The surface this binder covers on small ribosomal subunit protein bS6, from an unclassified Candidatus Omnitrophota bacterium, is largely a sheet of strands, with neighbouring loops and one side of a helix around it. Aromatic and aliphatic side chains lie across it, with charged ones among them. The binder is a 72-residue miniprotein with three helices. None of this has been tested at the bench: the structures, like the effects on binding, are computed predictions.

Target sequence: MKTENYEAMFIIKPDLEAGEKKKAIDLISDAITKDGGSIKDSAEWGKHRLAYKIKRFNDGLYILTHFNMPKDKVDKIKKIYNLNENILKTLIIIDENVTPSPQKTI

Starting binder: SEEEIRRLKERIMPLAEEIMPLLEERGLNGFYRMRPPQLEEGPNDSPLQRRIKRRVREYRRARRELREAENQ

Here is the predicted structure of the unmutated complex.
């Protein structure tokens, strides 16, 4: 099973009640852990004005998450996030700053 | 400093917002699999791929600067 380190930026609806906000944040981590991933850290950057409207919102709640996950499962969690109405946008990229790449010996 | 950290976050968020819709275009759903060497522009890149690669490199640079500022 090959895993990889990822960084994800999430934009969540800015006006969720505390219970709904908790559910959205829990869904982010649960989708990762249910398929063999692990959360390294997660930080709220807070509410910020968006550069353009997303789904009629002018603001968004930013969350930055670092995680490790089987590479084969990332498409699945992307679909889960895209279907959740409280997650406005998701950006996932490989996080090369966490683990150095092996050097070629030849 | 707290001021530098705030300024870097304010630079990073618009970059993320610019990248997100570009990746939603057809043919780019697998972008999350690309490592830094694959983010170098190549002769076969479309204008869209070139634009995405540039924005992601800027995002990564700003994130690296933020990590350094947080470690001060």
């Amino acid at each position: 099973m090959k895993t990889e380190n990822y960084e994800a930026m999430f934009i969540i609806k800015p006006d969720l009640e505390a219970g709904e906000k908790k559910k959205a944040i829990d869904l982010i981590s649960d989708a990762i852990t249910k398929d063999g991933g692990s959360i390294k850290d997660s930080a709220e950057w807070g509410k910020h004005r968006l550069a353009y409207k997303i789904k009629r919102f002018n603001d968004g709640l930013y969350i930055l998450t670092h995680f490790n996950m089987p590479k084969d499962k990332v498409d699945k969690i992307k679909k889960i996030y895209n279907l959740n109405e409280n997650i406005l946008k998701t950006l996932i990229i490989i996080d090369e700053n966490v683990t150095p790449s092996p050097q070629k010996t030849i | 400093s707290e001021e530098e950290i705030r300024r870097l976050k304010e630079r990073i968020m618009p970059l993320a917002e610019e990248i997100m819709p570009l990746l939603e275009e057809r043919g780019l759903n697998g972008f999350y699999r690309m490592r830094p060497p694959q983010l170098e522009e190549g002769p076969n890149d479309s204008p869209l791929q070139r634009r995405i690669k540039r924005r992601v490199r800027e995002y990564r640079r700003a994130r690296r600067e933020l990590r350094e500022a947080e470690n001060q």

At the outset, the binder's first helix runs past the target's Trp45, Tyr62, Tyr52, Met9 and Leu91. Its second helix meets the target's helix around Asp75 and Lys78, and its third lies over the target's Glu7 and Ile93. Each round is compared with the template, meaning the best design so far. Swaps are always in the binder.

The first round, Ala16→Gln in the first helix, is expected to hurt badly. The alanine only grazes the target's Met9 and Leu91. Glutamine reaches both, along with Ile11, and hydrogen bonds to the Met9 backbone, but the binder's Met20 loses the target's Met9 and Ile11, and its Glu17 no longer rests against the target's Tyr62. The longer, polar side chain seems to crowd its neighbours off a hydrophobic patch, so the template keeps alanine.

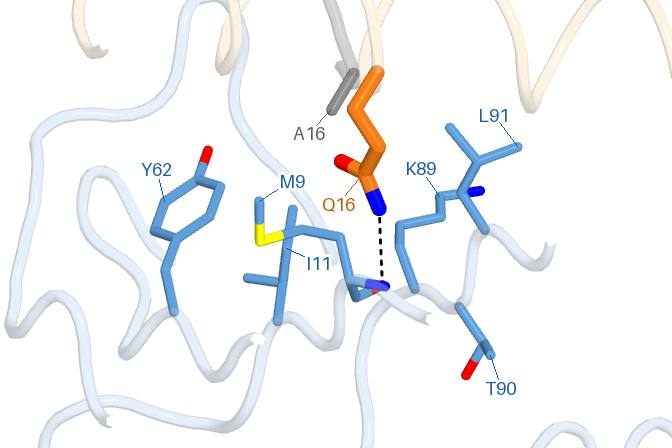
Ala16→Gln beside the target's Met9, Ile11 and Leu91, with the old side chain gray, the new one orange and target residues blue, as in all the close-ups. Here and below, any dashes link polar atoms that lie close in one sampled model; the text counts only contacts that most of the models share.

Next door, Glu17→Asp is expected to help. Glutamate lies against the target's Leu50, Tyr52 and Tyr62, hydrogen bonding to Tyr62 and the Ala51 backbone, while its own backbone bonds to Tyr52. Aspartate keeps those bonds with one methylene fewer and sits against Ala51 and Tyr62. The binder's Ala16 also settles onto the target's Met9, although the second helix loses contacts with the target's Asp75 and Lys78. Probably the shorter acid holds the same loop more snugly, with less flexibility to give up. Asp17 enters the template.

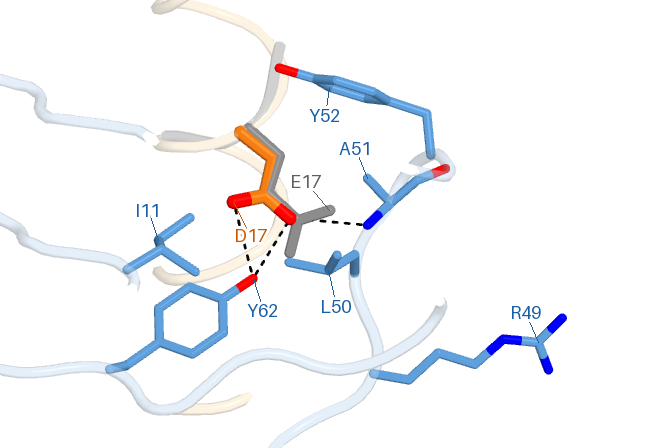
Glu17→Asp with the target's Leu50, Ala51, Tyr52 and Tyr62.

Pro47→Glu, in the third helix, should make little difference. Neither residue has a lasting contact with the target, and the template stays as it is.

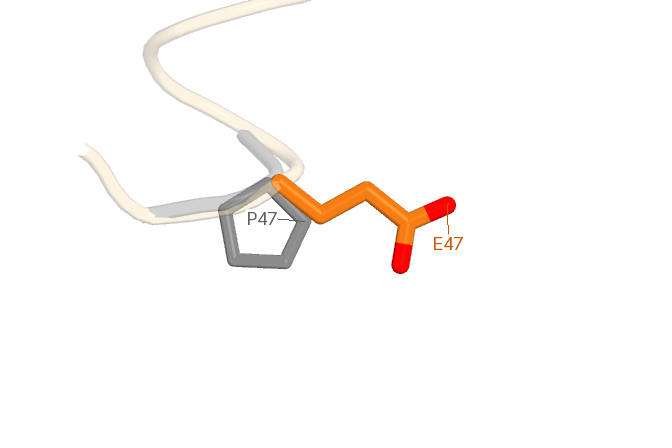
Pro47→Glu, with no target residue near enough to draw.

In the loop after the second helix, Arg35→Lys and Pro36→Tyr together are expected neither to help nor to hurt. Lysine preserves the arginine's salt bridge to the target's Glu4 and adds a contact with Ile94. Where the proline leans on the target's Glu96, tyrosine offers it a backbone hydrogen bond. This looks like an even trade, and neither swap is kept.

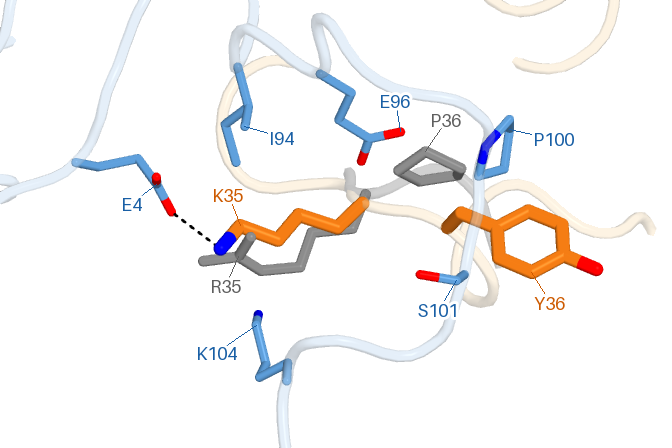
Arg35→Lys and Pro36→Tyr near the target's Glu4, Ile94 and Glu96.

Back in the first helix, Lys9→Gln is expected to hurt. Both side chains lie against the target's Trp45, and the binder's Tyr32 even gains contacts with the target's Tyr6 and Asp75, so the contacts do not explain the result. A long, positively charged side chain may simply suit the face of an indole ring better than a neutral amide does. Lysine stays.

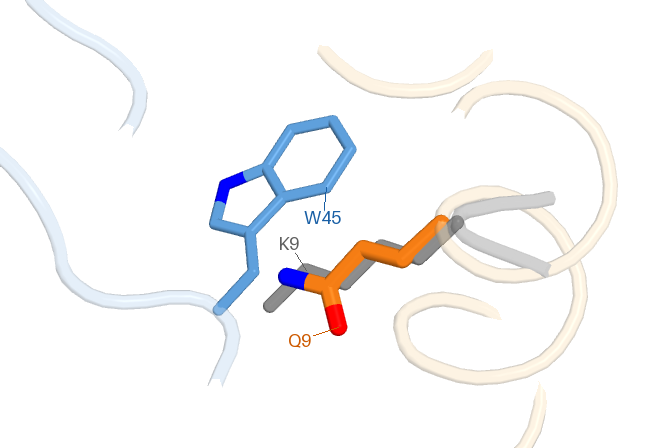
Lys9→Gln against the target's Trp45.

Combining Met13→Gln in the first helix with Gly30→Ser in the second is expected to hurt a great deal. Methionine spans the target's Trp45, His48 and Tyr62. Glutamine forms hydrogen bonds to Tyr62 and the Arg49 backbone but lets go of Trp45, and the binder's Ala16 comes off the target's Met9. Meanwhile the glycine's main-chain bond to the target's Ile92 disappears, leaving serine with no regular partner. Either the lost aromatic cover or the lost backbone pairing could be costly, and this round cannot separate them. Both swaps are dropped.

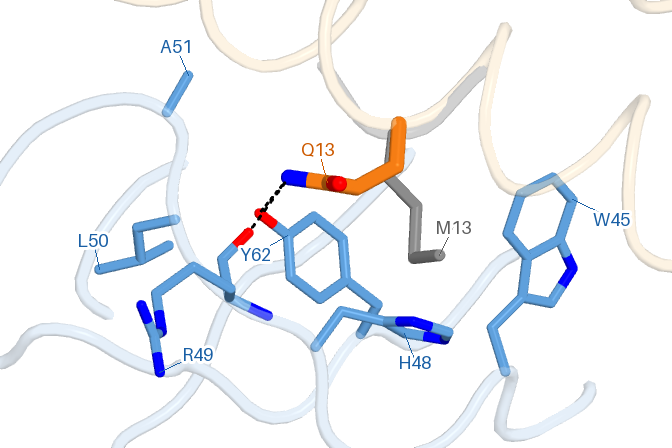
Met13→Gln among the target's Trp45, His48, Arg49 and Tyr62.

With Arg60→Lys in the third helix, predicted binding hardly moves. Lysine, like arginine, lies along the target's Ile93 and hydrogen bonds to the Ile94 backbone. It adds a salt bridge to Glu96 without evident benefit, so either long, basic residue seems to serve. The template retains arginine.

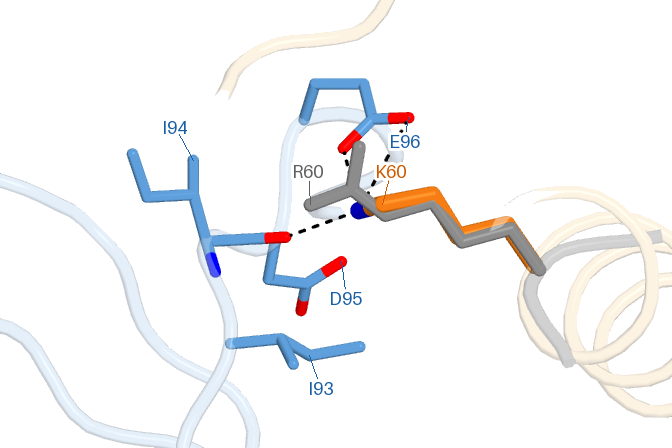
Arg60→Lys alongside the target's Ile93, Ile94 and Glu96.

Further along that helix, the pair Arg64→Ile and Asn71→Phe is expected to hurt. Neither position holds on to the target before or after, and elsewhere contacts with the target's Lys89 and Asp75 are gained, which leaves the result unexplained. Exposing greasy side chains, or removing a positive charge near the target's acidic Glu96, might be responsible. The pair is set aside.

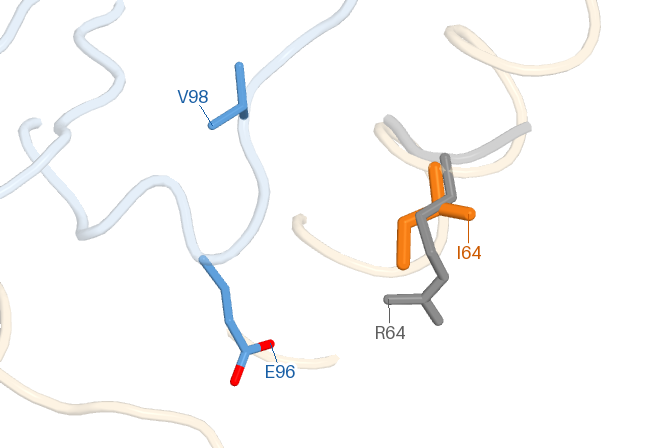
Arg64→Ile near the target's Glu96 and Val98.

Glu24→Gln, in the first helix, is also expected to hurt. The glutamate forms a salt bridge with the target's Lys89, which glutamine reduces to a neutral hydrogen bond. Since the two side chains are nearly the same shape, the charge is probably what matters, and Glu24 remains.

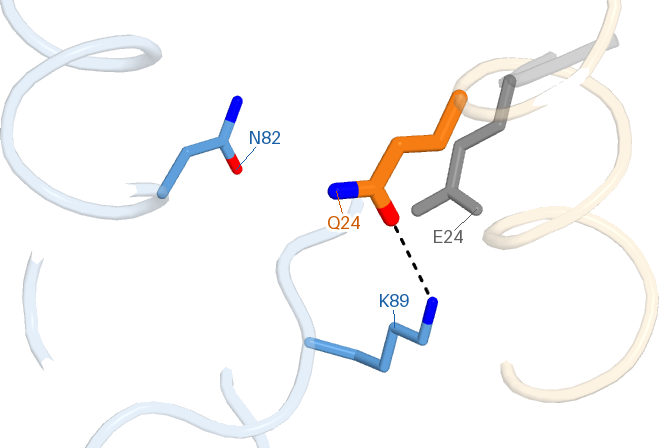
Glu24→Gln with the target's Asn82 and Lys89.

The swap Tyr32→Ile in the second helix should leave binding much as it is. In this template the tyrosine pairs through its backbone with the target's Ile92 and Ile94. Isoleucine keeps the Ile92 bond, gives up the other and nestles against the target's Leu91 and Ile93. The aromatic ring appears dispensable when main-chain pairing and hydrophobic contact are available, but with nothing gained, tyrosine stays.

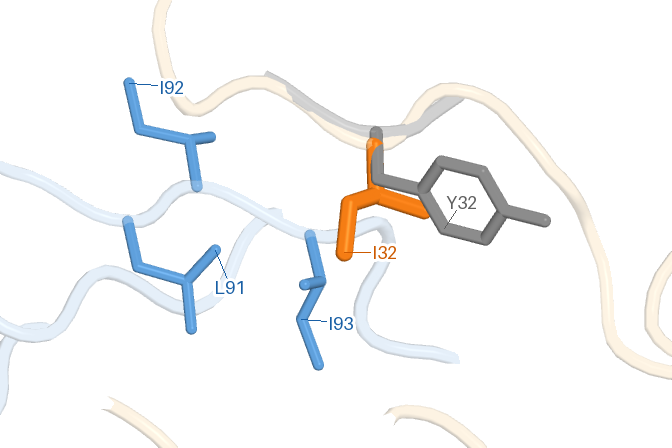
Tyr32→Ile beside the target's Leu91, Ile92 and Ile93.

At the end of that helix, Arg33→Thr with Met34→Arg is expected to help. Arg33 forms a salt bridge with the target's Asp75 but sits close to the like charge of Lys78, while Met34 only brushes the target's Ile94. Afterwards, threonine tucks against the target's Tyr6, Val74 and Ile92, with a backbone hydrogen bond to Tyr6. The new Arg34 takes over the bridge to Asp75 and bonds through its backbone to the target's Lys71, though the binder's Arg35 loses the target's Glu4. Moving the charge one place along plausibly eases repulsion and frees a hydrophobic niche for threonine. The credit belongs to the pair, and both join the template.

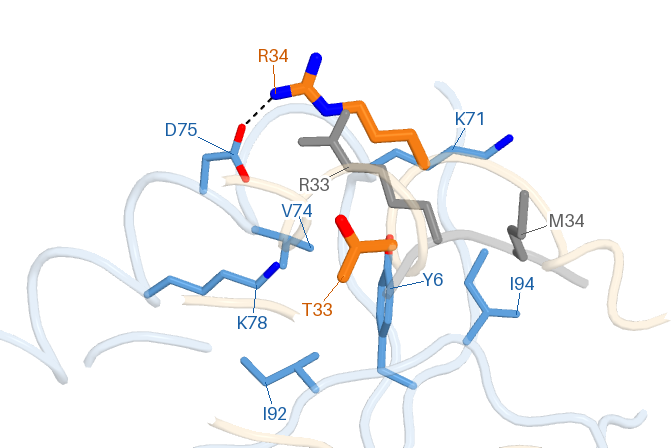
Arg33→Thr and Met34→Arg with the target's Tyr6, Lys71, Val74, Asp75, Lys78 and Ile92.

On this new template, Pro21→Asp in the first helix is expected to hurt. Aspartate keeps the proline's contact with the target's Tyr52 and adds a salt bridge to Lys89. However, the binder's Asp17, Tyr32 and Thr33 lose their backbone bonds to the target's Tyr52, Ile94 and Tyr6, respectively. The proline may shape the helix in a way that seats the whole binder, so it is retained.

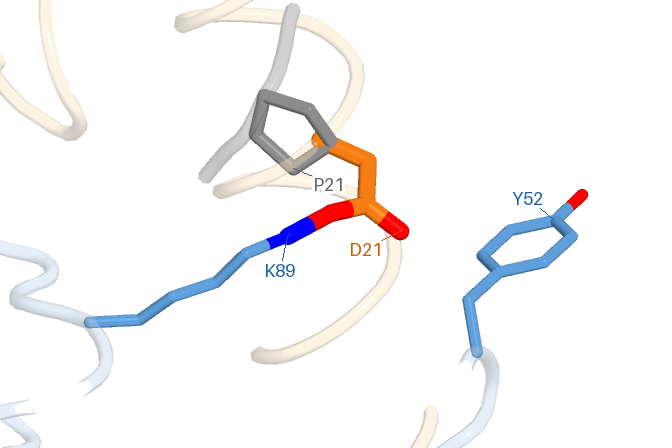
Pro21→Asp near the target's Tyr52 and Lys89.

Taken together, Gln38→Glu in the loop and Leu48→Glu in the third helix are expected to hurt. Neither position engages the target in either form, yet the binder's Met20 slips from the target's Met9, its Asn29 from Lys78, and its Arg34 loses the bond to Lys71. The effect is presumably indirect, through the added negative charge or a change in the binder's fold. Neither swap is carried forward.

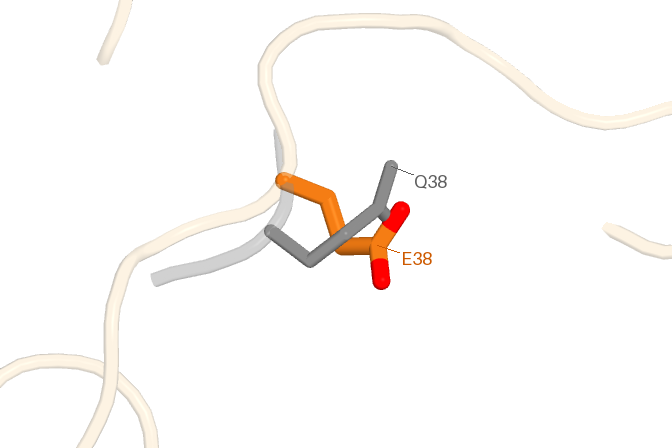
Gln38→Glu, with no target residue within drawing range.

Little change is expected from Asn29→Glu in the second helix. Asparagine rests against the target's Lys78, whereas glutamate hardly reaches it and forms no salt bridge despite the opposite charges. The template keeps asparagine.

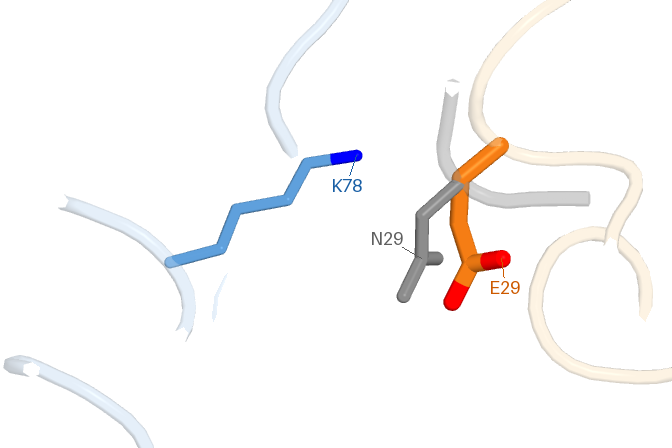
Asn29→Glu next to the target's Lys78.

When Asn29→Glu is joined by Thr33→Ser, the combination is expected to hurt. Here glutamate does touch the target's Lys78 and bonds to it through the backbone. Serine keeps the threonine's backbone bond to the target's Tyr6 and also bonds to Lys78, but gives up the close fit against Tyr6, Val74 and Ile92. Because Asn29→Glu alone is about neutral, the missing methyl group of threonine is the likely cause. The template is unchanged.

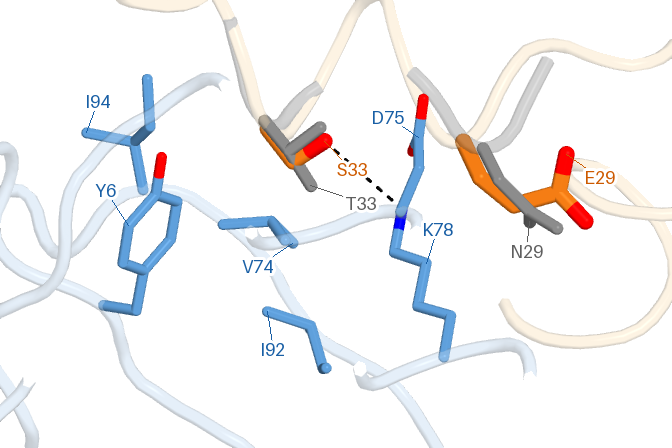
Thr33→Ser and Asn29→Glu with the target's Tyr6, Val74, Lys78 and Ile92.

Tyr32→Pro, made with Pro37→Ala in the following loop, is expected to hurt as well. Tyrosine now lies against the target's Ile93 and pairs with the Ile94 backbone, while proline only skims that strand. The binder's Thr33 also loses the target's Val74, and Arg34 its bond to Lys71. Position 37 stays clear of the target throughout. Proline lacks a backbone amide hydrogen, which could explain why it fares differently from isoleucine at position 32, although Pro37→Ala may contribute. Both are discarded.

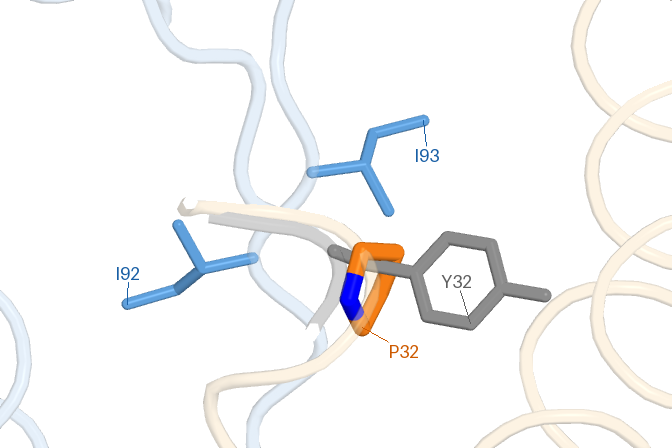
Tyr32→Pro beside the target's Ile92 and Ile93.

The best design therefore carries Glu17→Asp, Arg33→Thr and Met34→Arg. It is expected to bind better than the start, and its interface is modelled with confidence.

Final binder: SEEEIRRLKERIMPLADEIMPLLEERGLNGFYTRRPPQLEEGPNDSPLQRRIKRRVREYRRARRELREAENQ

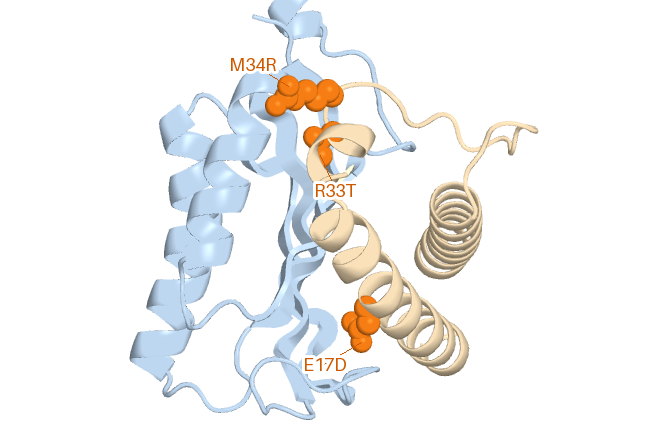
The final complex, with the target pale blue, the binder pale orange and the side chains that differ from the start as orange spheres.

Against this target, the predictions favor a first helix that covers the target's Trp45 with Lys9, Ile12 and Met13, and keeps position 16 small so that Met20 can reach the target's Met9, Ile11 and Leu91. They favor a short acid at binder position 17 for the target's Ala51 and Tyr62, proline at 21, and a negative charge at 24 facing the target's Lys89. Around the second helix, they favor backbone pairing with the target's Ile92 to Ile94 strand, tyrosine or isoleucine at 32, threonine at 33 in the hydrophobic niche, and arginine at 34 for the target's Asp75. In the third helix, the modelled interface has Tyr59 and Arg63 on the target's Glu7 and Arg64 and Arg67 on its Glu96, with arginine or lysine equally acceptable at 60. What the predictions discourage is neutralizing binder position 9 or 24, putting a bulky polar residue at 16, and trading hydrophobic fit or backbone pairing for an extra hydrogen bond or salt bridge.